# Substitutions in a minibinder against an SMI1/KNR4 family protein

The target is an SMI1/KNR4 family protein from Eubacterium ventriosum.

Target sequence: MKLFDEGIKITKEDILEFEEKLNTKFPEAYVDFLLESNGGTPEEDLAFDFIDIASNKKNSTDIREFYIFYPEGESSYDDIIKVNYIMKSEGLVPEECLVFADDSAGNPICMKTGGENQESIFFCDHELENTNDGYLLMSKVADSFDEFIEKLYIIE

Starting binder sequence: GIHRDGDEGLEVDLDEETGIITVTFYRYDPDAGDYVETKEKSFPVADLTFVEMVIIAYHLRQPQ

The predicted pose of the binder on its target:
């Protein structure tokens, strides 16, 4: 997978600092991804399939962008620390999740960072009715970040 | 004006004739003693994504 508009190169030490800011530990596969590419936009149009939890039917969506870590605190829509801070402050995503990407509509894609199903990848659809607790309704996509990347296919 | 959240700020301008929204991000610069622009983006308001709407709405609730 080739990305463009990536963030600046980051080190393992930078990643440890980001984990502290987000009060979470990143899965090894996501750390490896960040060391190679600090987020960015897929050059090709990529999609993935999932079972929609609301309808129990197969659905698909795309990836718009993998969010970026800014060591010097750049203020932007793709700043992963800002996105996670705001989404959690608004009660839209649980604390044990990390939003790391979105689709073309801006629906979050996140990974479970603690609790049950740790490392699993979820798609959060803002157009569905939220849970009773106010969270975006989430459909499981993959058991890990590696599996998520393997499930991506090019849209022709 | 700038809607401030600690050291970060955001300003929004909608050109109703073109439908272009301009979003300007700021960060407080202690050397300048003021908020300075860090990034500015302009695009059709119809192209706002959900995450962008959430971020903008959050900041617009912050004091100027």
């Amino acid at each position: 997978m080739k990305l463009f508009d990536e963030g600046i190169k980051i080190t393992k030490e930078d990643i440890l600092e980001f984990e502290e800011k987000l009060n979470t530990k990143f899965p090894e596969a996501y750390v490896d991804f960040l060391l190679e590419s600090n987020g960015g936009t897929p050059e090709e149009d990529l999609a993935f399939d999932f079972i929609d939890i609301a309808s129990n039917k197969k659905n698909s969506t795309d990836i718009r962008e993998f969010y970026i870590f800014y060591p010097e605190g750049e203020s932007s829509y793709d700043d992963i620390i800002k996105v996670n801070y705001i989404m959690k402050s608004e009660g839209l995503v649980p604390e044990e999740c990390l939003v790391f990407a979105d689709d073309s509509a801006g629906n979050p894609i996140c990974m479970k960072t603690g609790g049950e199903n740790q490392e699993s990848i979820f798609f959060c659809d803002h157009e569905l009715e939220n849970t009773n607790d106010g969270y975006l309704l989430m459909s499981k996509v993959a058991d890990s970040f590696d599996e998520f990347i393997e499930k991506l296919y090019i849209i022709e | 004006g700038i809607h401030r959240d600690g050291d970060e700020g955001l300003e929004v301008d909608l050109d109703e004739e073109t439908g272009i929204i301009t979003v300007t991000f700021y960060r407080y610069d202690p050397d300048a003693g003021d908020y300075v622009e860090t990034k500015e983006k302009s695009f059709p308001v119809a192209d706002l994504t959900f995450v962008e709407m959430v971020i903008i709405a959050y900041h617009l609730r912050q004091p100027q």

All structures here are computer models, and every effect on binding is predicted from them rather than measured.

## Round 1: I55Y

Ile55, on the binder's helix, rests against target Tyr77 and Ile86. The I55Y variant is predicted to bind better than the starting design and becomes the baseline, the design on which further substitutions are made.

Tyr55 keeps both contacts and also reaches target Ser76 and Lys82, so the ring probably fills space that isoleucine leaves open. Nearby, target Lys82 gains a salt bridge to binder Asp5 and loses a hydrogen bond to binder His59.

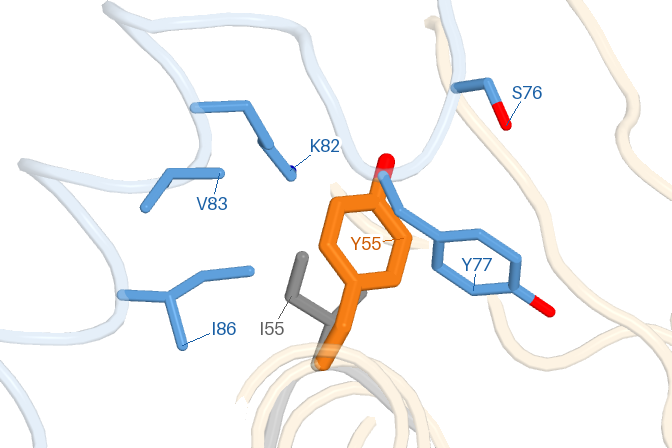
I55Y, with the old side chain gray, the new one orange, and target residues including Ser76, Tyr77, Lys82 and Ile86 blue. These views use one predicted model apiece and draw its polar contacts as dashes; a bond that most other predictions lack is treated as absent in the text.

## Round 2: Y55F

Y55F removes the hydroxyl from the ring lying against target Ser76, Tyr77, Lys82 and Ile86. This binder underperforms the baseline in predicted binding, so Tyr55 stays.

Phenylalanine touches the same residues. The hydroxyl therefore seems useful, perhaps because its surroundings are partly polar, although the contacts do not show why.

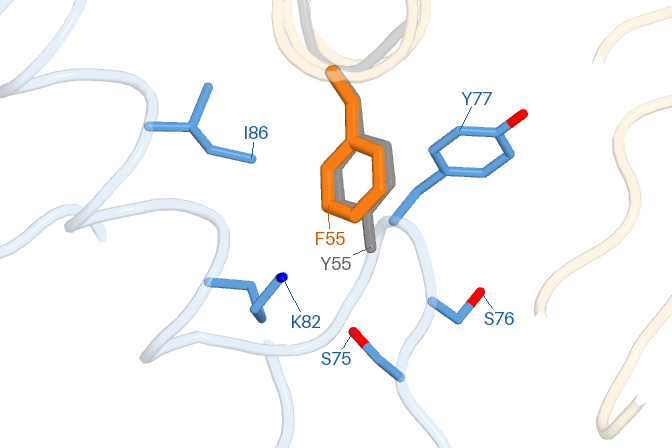
Y55F beside target Ser75, Ser76, Tyr77, Lys82 and Ile86.

## Round 3: E8T

Glu8, on the binder's second strand, forms a salt bridge with target Lys82 but also lies near the negatively charged target Asp79. The predicted consequence of E8T is a gain in binding, and it joins the baseline.

Thr8 hydrogen-bonds to target Lys82 and touches target Ser75. A neutral hydroxyl plausibly keeps the lysine engaged while avoiding repulsion between the two acids.

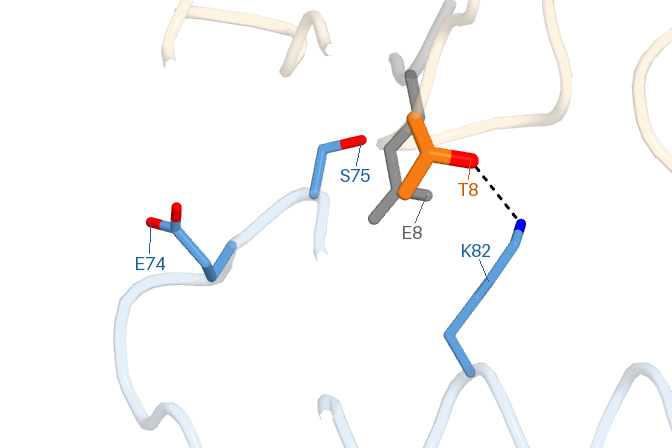
E8T near target Glu74, Ser75 and Lys82.

## Round 4: F50W

Phe50, early in the binder's helix, nestles among target Leu92, Gly106, Pro108, His126 and Leu136, and shares a backbone hydrogen bond with target Ala105. With F50W, binding is expected to be impaired, so the baseline stands.

Tryptophan keeps these contacts and adds target Met87, but binder Val51 loses target Val83, and binder Val54 loses target Met87 and Leu92. The larger ring may hold its neighbours away from the surface.

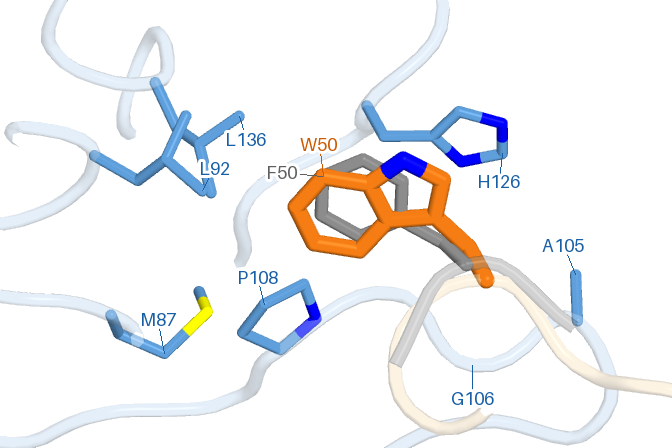
F50W among target Met87, Leu92, Pro108, His126 and Leu136.

## Round 5: F43K, F50W and M53R

F50W now comes with F43K and M53R. Binder Phe43, on the fourth strand, only grazes target Tyr77, while Met53, on the helix, has no lasting partner. The triple variant is a better predicted binder than the baseline, and all three substitutions carry forward.

Lys43 makes no stable target contact, Arg53 brushes target His126, and Trp50 again adds target Met87. Elsewhere, binder Val23, Thr38 and Lys41 pick up target Tyr77, Glu74 and Ser76, respectively. Since F50W alone is unfavorable, the gain presumably depends on one or both companions, but their roles cannot be separated.

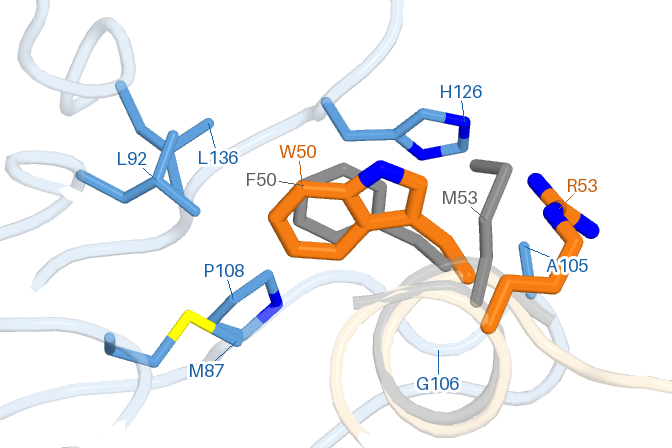
F50W and M53R with target Met87, Leu92, Pro108 and His126.

## Round 6: Y58F

Tyr58, farther along the binder's helix, leans on target Ile86 and Glu90. The binder carrying Y58F falls short of the baseline in modelled binding and is set aside.

Phe58 keeps both partners and adds target Tyr85, so the contacts do not explain the loss. A hydroxyl may simply be better suited to a site beside a charged residue.

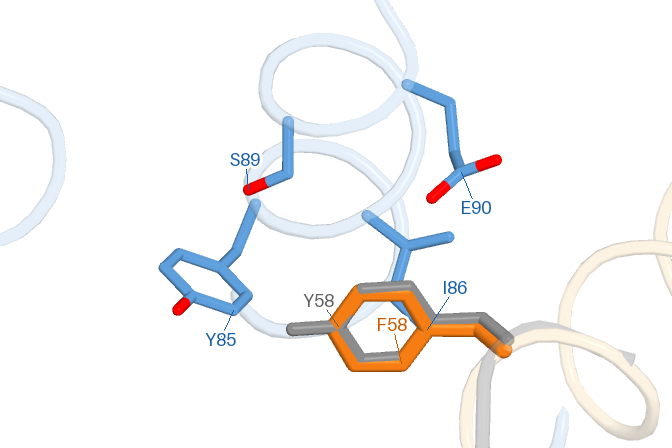
Y58F beside target Tyr85, Ile86, Ser89 and Glu90.

## Round 7: Y55E

In the current baseline, binder Tyr55 hydrogen-bonds to target Ser75 as well as touching Ser76, Tyr77, Lys82 and Ile86. Y55E brings a large predicted loss in binding and is dropped.

Glu55 retains only target Tyr77 and Ile86, and forms no salt bridge with Lys82. A nearby opposite charge does not guarantee pairing, and this site appears to need the breadth of a ring.

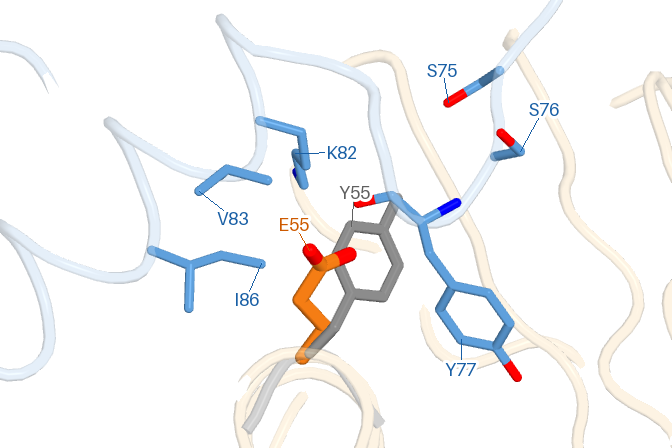
Y55E among target Ser75, Ser76, Tyr77, Lys82 and Ile86.

## Round 8: F25T, W50F and V51L

Phe25, on the binder's third strand, covers target loop residues Ser75, Ser76 and Tyr77. Binder Trp50 occupies the pocket around target Pro108, and binder Val51 touches target Met87 and Gly106. With F25T, W50F and V51L, binding is expected to be severely impaired, and none is kept.

Thr25 trades its packing for a hydrogen bond to the backbone of target Ser75. Phe50 loses target Met87, while Leu51 reaches target Tyr67, Tyr77 and Val83. Uncovering the loop is a plausible cause, though this round cannot isolate it.

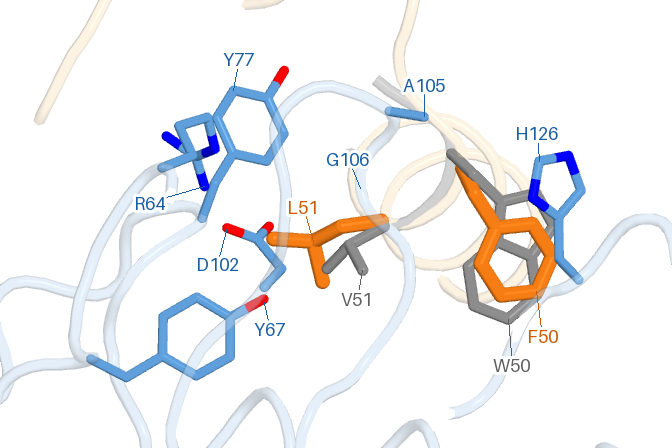
W50F and V51L near target Tyr67, Tyr77, Gly106 and His126.

## Round 9: W50F

W50F alone restores the original residue at a site where binder Trp50 touches target Met87, Leu92 and the rest of the pocket. The variant is predicted to bind about as well as the baseline, which keeps Trp50.

Phe50 gives up target Met87 and Leu92, but binder Val54 picks up Leu92 and binder Arg53 hydrogen-bonds to target His126. These shifts may cancel out, and they suggest that tryptophan is not what drives the gain in round 5.

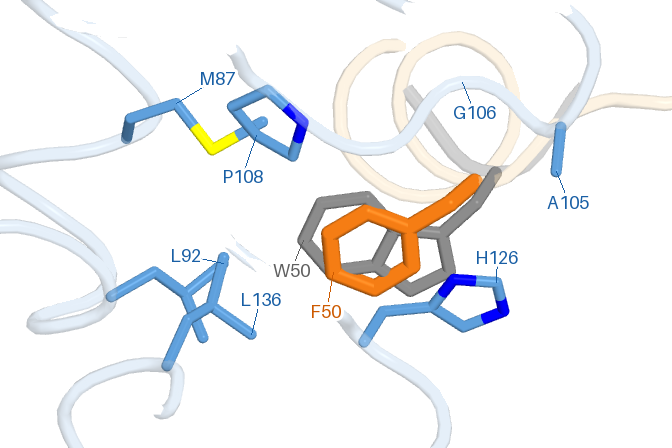
W50F among target Met87, Leu92, Pro108 and His126.

## Round 10: E52L

Glu52, on the binder's helix, lies against target Tyr77. The binder carrying E52L falls far below the baseline in predicted binding and is discarded.

The variant cannot be placed reliably on the target, so there are no new contacts to interpret. The site may need glutamate's charge or polarity, both of which leucine lacks.

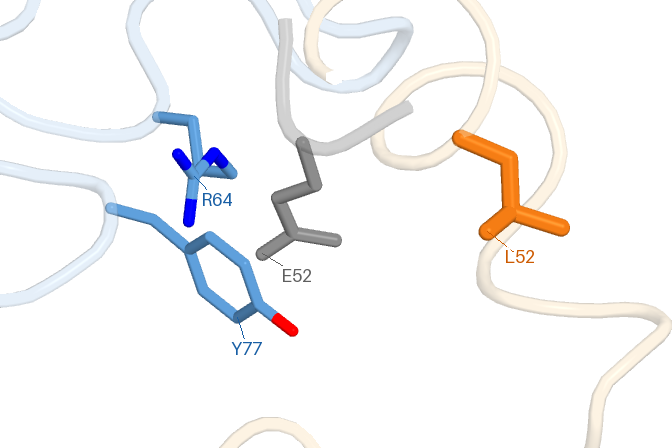
E52L laid onto the baseline's pose, with target Arg64 and Tyr77.

## Round 11: I56R

One helical turn on, binder Ile56 also contacts target Tyr77. The computed effect of I56R is a large loss in binding, so Ile56 remains.

Again, no trustworthy arrangement of the complex emerges. A long, charged side chain may disrupt the nonpolar packing around the target's tyrosine.

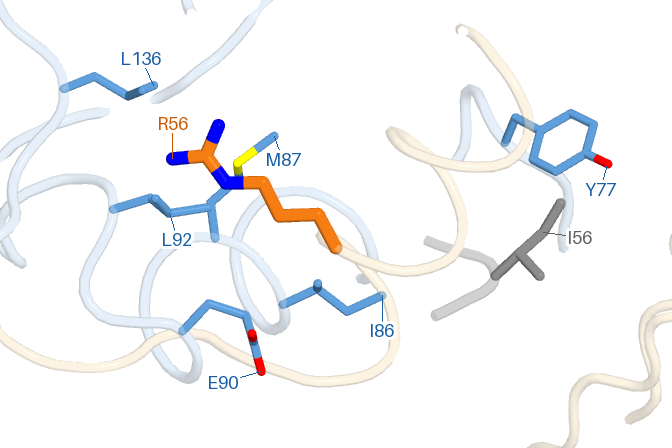
I56R laid onto the baseline's pose, with target Tyr77, Ile86, Met87 and Glu90.

## Round 12: K41G

Lys41, on the binder's fourth strand, hydrogen-bonds to target Ser76 and touches Tyr77. If the binder takes on K41G, its predicted binding is roughly preserved, and the baseline is unchanged.

Glycine has no lasting contact with the target, but binder Lys39 takes over the hydrogen bond to target Ser76. That backup may be why Lys41 is dispensable.

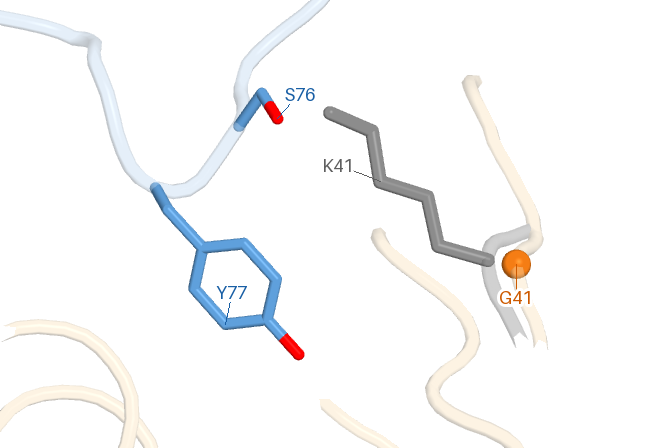
K41G beside target Ser76 and Tyr77.

## Round 13: F25S

F25S replaces the binder ring that spans target Ser75, Ser76 and Tyr77. The variant is a far worse predicted binder than the baseline and is not kept.

Ser25 only skims the two target serines, and binder Lys41 loses its hydrogen bond to target Ser76. This single substitution supports the suspicion from round 8 that a small polar side chain cannot replace the ring's packing.

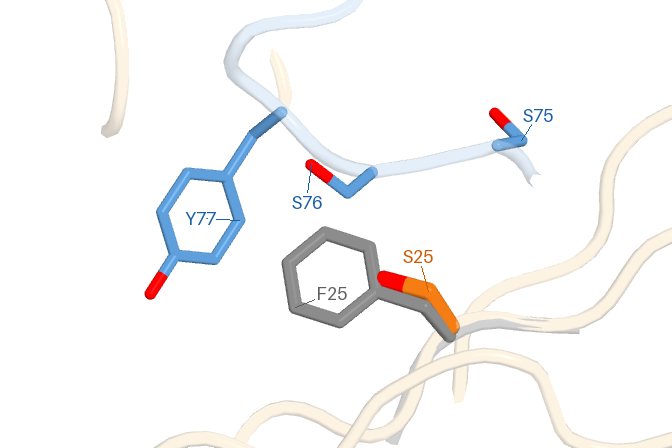
F25S against target Ser75, Ser76 and Tyr77.

## Round 14: K41W, V51M and Y58R

Binder Lys41 contacts target Ser76 and Tyr77, Val51 contacts target Met87 and Gly106, and Tyr58 contacts target Ile86 and Glu90. Carrying K41W, V51M and Y58R, the binder trails the baseline in predicted binding, so all three are dropped.

Met51 spreads to target Tyr67, Val83 and Pro108, and Arg58 forms hydrogen bonds to target Tyr85 and Ser89 and a salt bridge to Glu90. However, Trp41 lacks the bond to target Ser76, and binder Val23 and Ile56 lose target Tyr77. Loosening the hold on that loop may outweigh the additions.

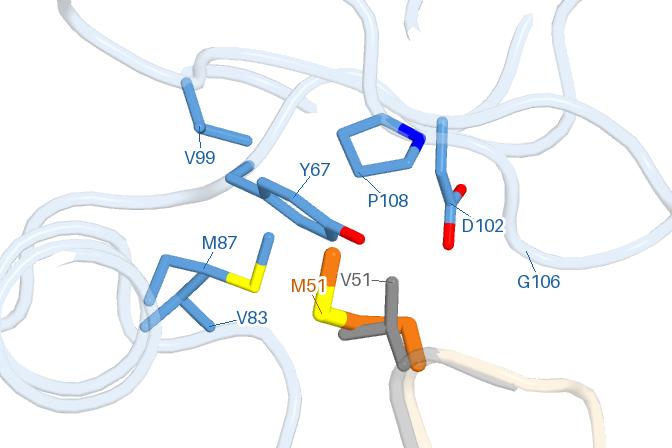
V51M among target Tyr67, Val83, Met87, Gly106 and Pro108.

## Round 15: E52D

E52D shortens the acidic binder side chain next to target Tyr77 by one carbon. The predicted result is a loss in binding, and Glu52 stays.

Asp52 still touches that tyrosine, so the contacts offer no explanation. The penalty is milder than with leucine, which suggests that both charge and reach matter.

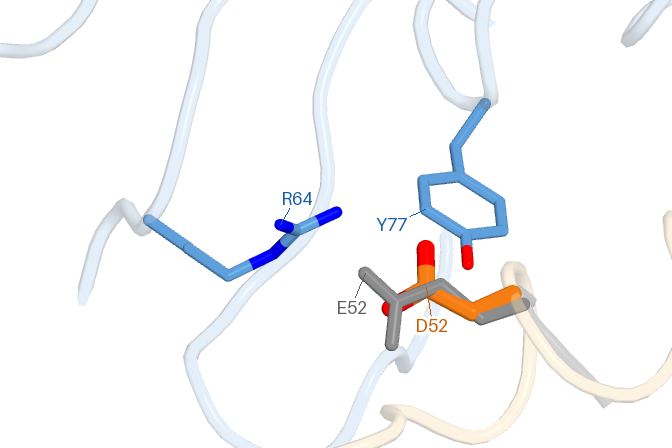
E52D near target Arg64 and Tyr77.

## Round 16: W50T

Binder Trp50 fills the pocket lined by target Met87, Leu92, Gly106, Pro108, His126 and Leu136. With W50T, binding is expected to be greatly weakened, so Trp50 is retained.

Thr50 reaches only target Gly106 and His126, and loses the backbone hydrogen bond to target Ala105. Threonine is probably too small for a pocket that either phenylalanine or tryptophan can fill.

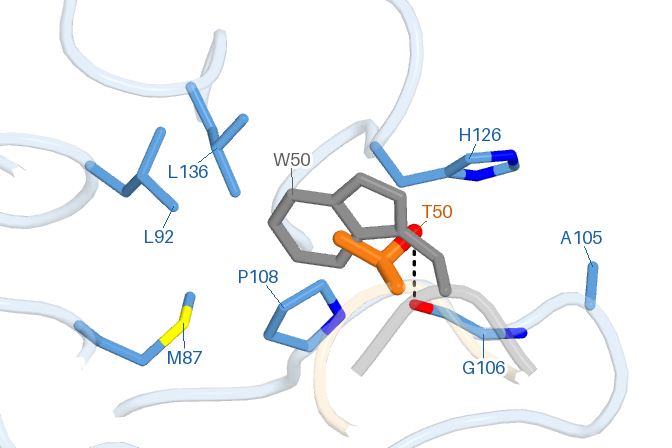
W50T among target Leu92, Ala105, Gly106, Pro108 and His126.

## Round 17: D5E

Asp5, on the binder's first strand, holds target Lys82 through a salt bridge and a backbone hydrogen bond. The D5E variant is predicted to bind less well than the baseline and is set aside.

Glu5 keeps both interactions and adds a hydrogen bond to target Tyr85, while binder Val51 shifts from target Met87 to Val83. These changes do not clearly explain the loss, though a longer side chain may cost more to hold still.

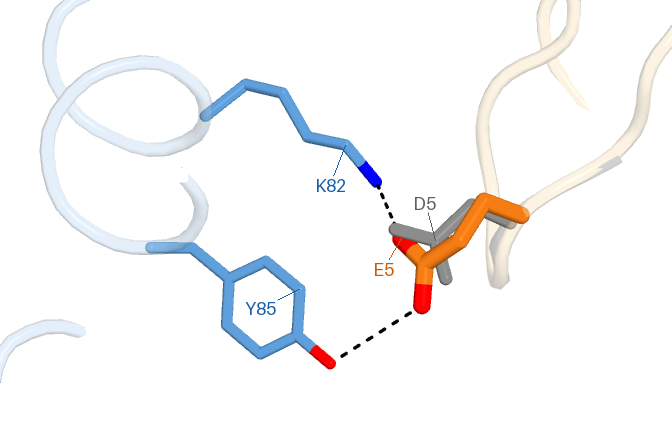
D5E beside target Lys82 and Tyr85.

## Round 18: F25Y, Y58V and R61M

Binder Phe25 covers the target loop from Ser75 to Tyr77. On the binder's helix, Tyr58 touches target Ile86 and Glu90, and Arg61 forms a salt bridge with that glutamate. With F25Y, Y58V and R61M, the binder greatly underperforms the baseline in predicted binding and is discarded.

The modelling yields no dependable complex. Crowding by the new hydroxyl, reduced packing by valine and removal of the salt bridge could each contribute.

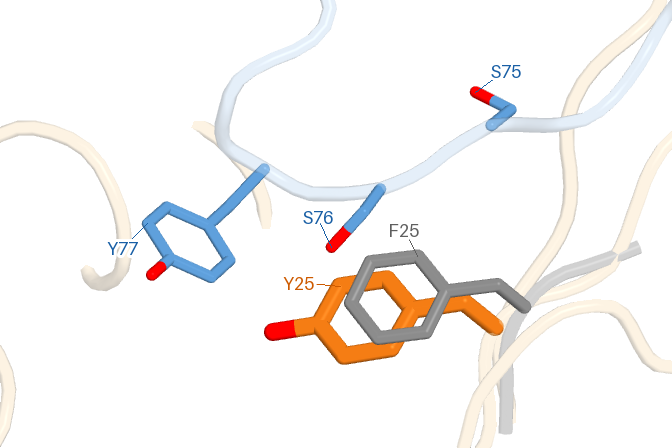
F25Y with target Ser75, Ser76 and Tyr77.

## Round 19: K39R, W50F and H59F

Lys39, on the binder's fourth strand, lightly contacts target Tyr70, Glu74, Ser75 and Ser76. On the binder's helix, Trp50 sits in its pocket and His59 grazes target Lys82 and Ile86. Together, K39R, W50F and H59F make little difference to predicted binding, and the baseline stands.

Arg39 forms a salt bridge with target Glu74, and Phe59 settles against target Lys82 and Ile86. Meanwhile, binder positions 50 and 51 lose target Met87, and binder Asp5 loses its backbone hydrogen bond to target Lys82. The gains and losses may balance.

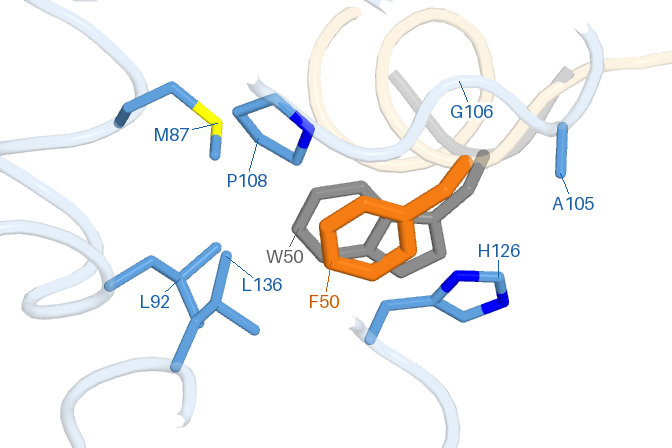
W50F with target Met87, Leu92, Pro108, His126 and Leu136.

## The final design

The best design is the one from round 5, carrying E8T, F43K, F50W, M53R and I55Y. It is predicted to bind far better than the starting design, and its interface is modelled with confidence.

Final binder sequence: GIHRDGDTGLEVDLDEETGIITVTFYRYDPDAGDYVETKEKSKPVADLTWVERVYIAYHLRQPQ

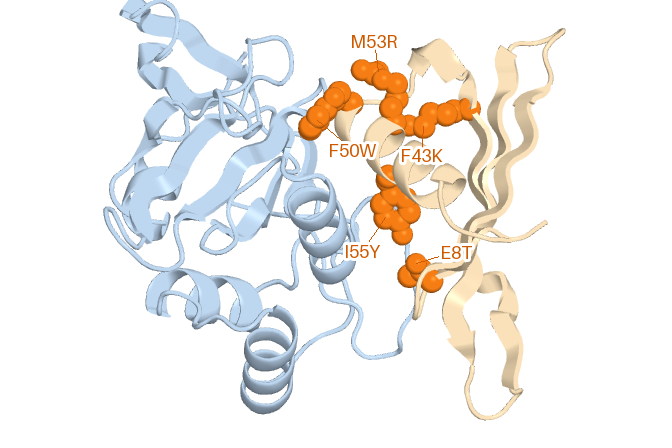
The final complex, with the target pale blue, the binder pale orange, and side chains that differ from the start as orange spheres.

## What this target wants from a binder

The predictions favor close packing around the target loop from Ser75 to Tyr77. On the binder, that means phenylalanine at 25, tyrosine with its hydroxyl at 55, isoleucine at 56 and glutamate at 52. The target pocket around Pro108 and His126 calls for a large aromatic residue at binder position 50, where phenylalanine and tryptophan do about equally well once Lys43 and Arg53 are present.

Along the target's helix, the predictions favor binder Asp5 and a neutral Thr8 facing target Lys82, with binder Tyr58 and Arg61 facing target Glu90, although Arg61 is never tested alone. Binder positions 39, 41 and 59 appear more tolerant.

The predictions argue against small polar residues at binder positions 25 and 50, glutamate at 8 or 55, arginine at 56, leucine at 52, and changing the length of the acids at 5 and 52. They also caution against counting on extra contacts, especially when those come at the expense of packing on target Tyr77.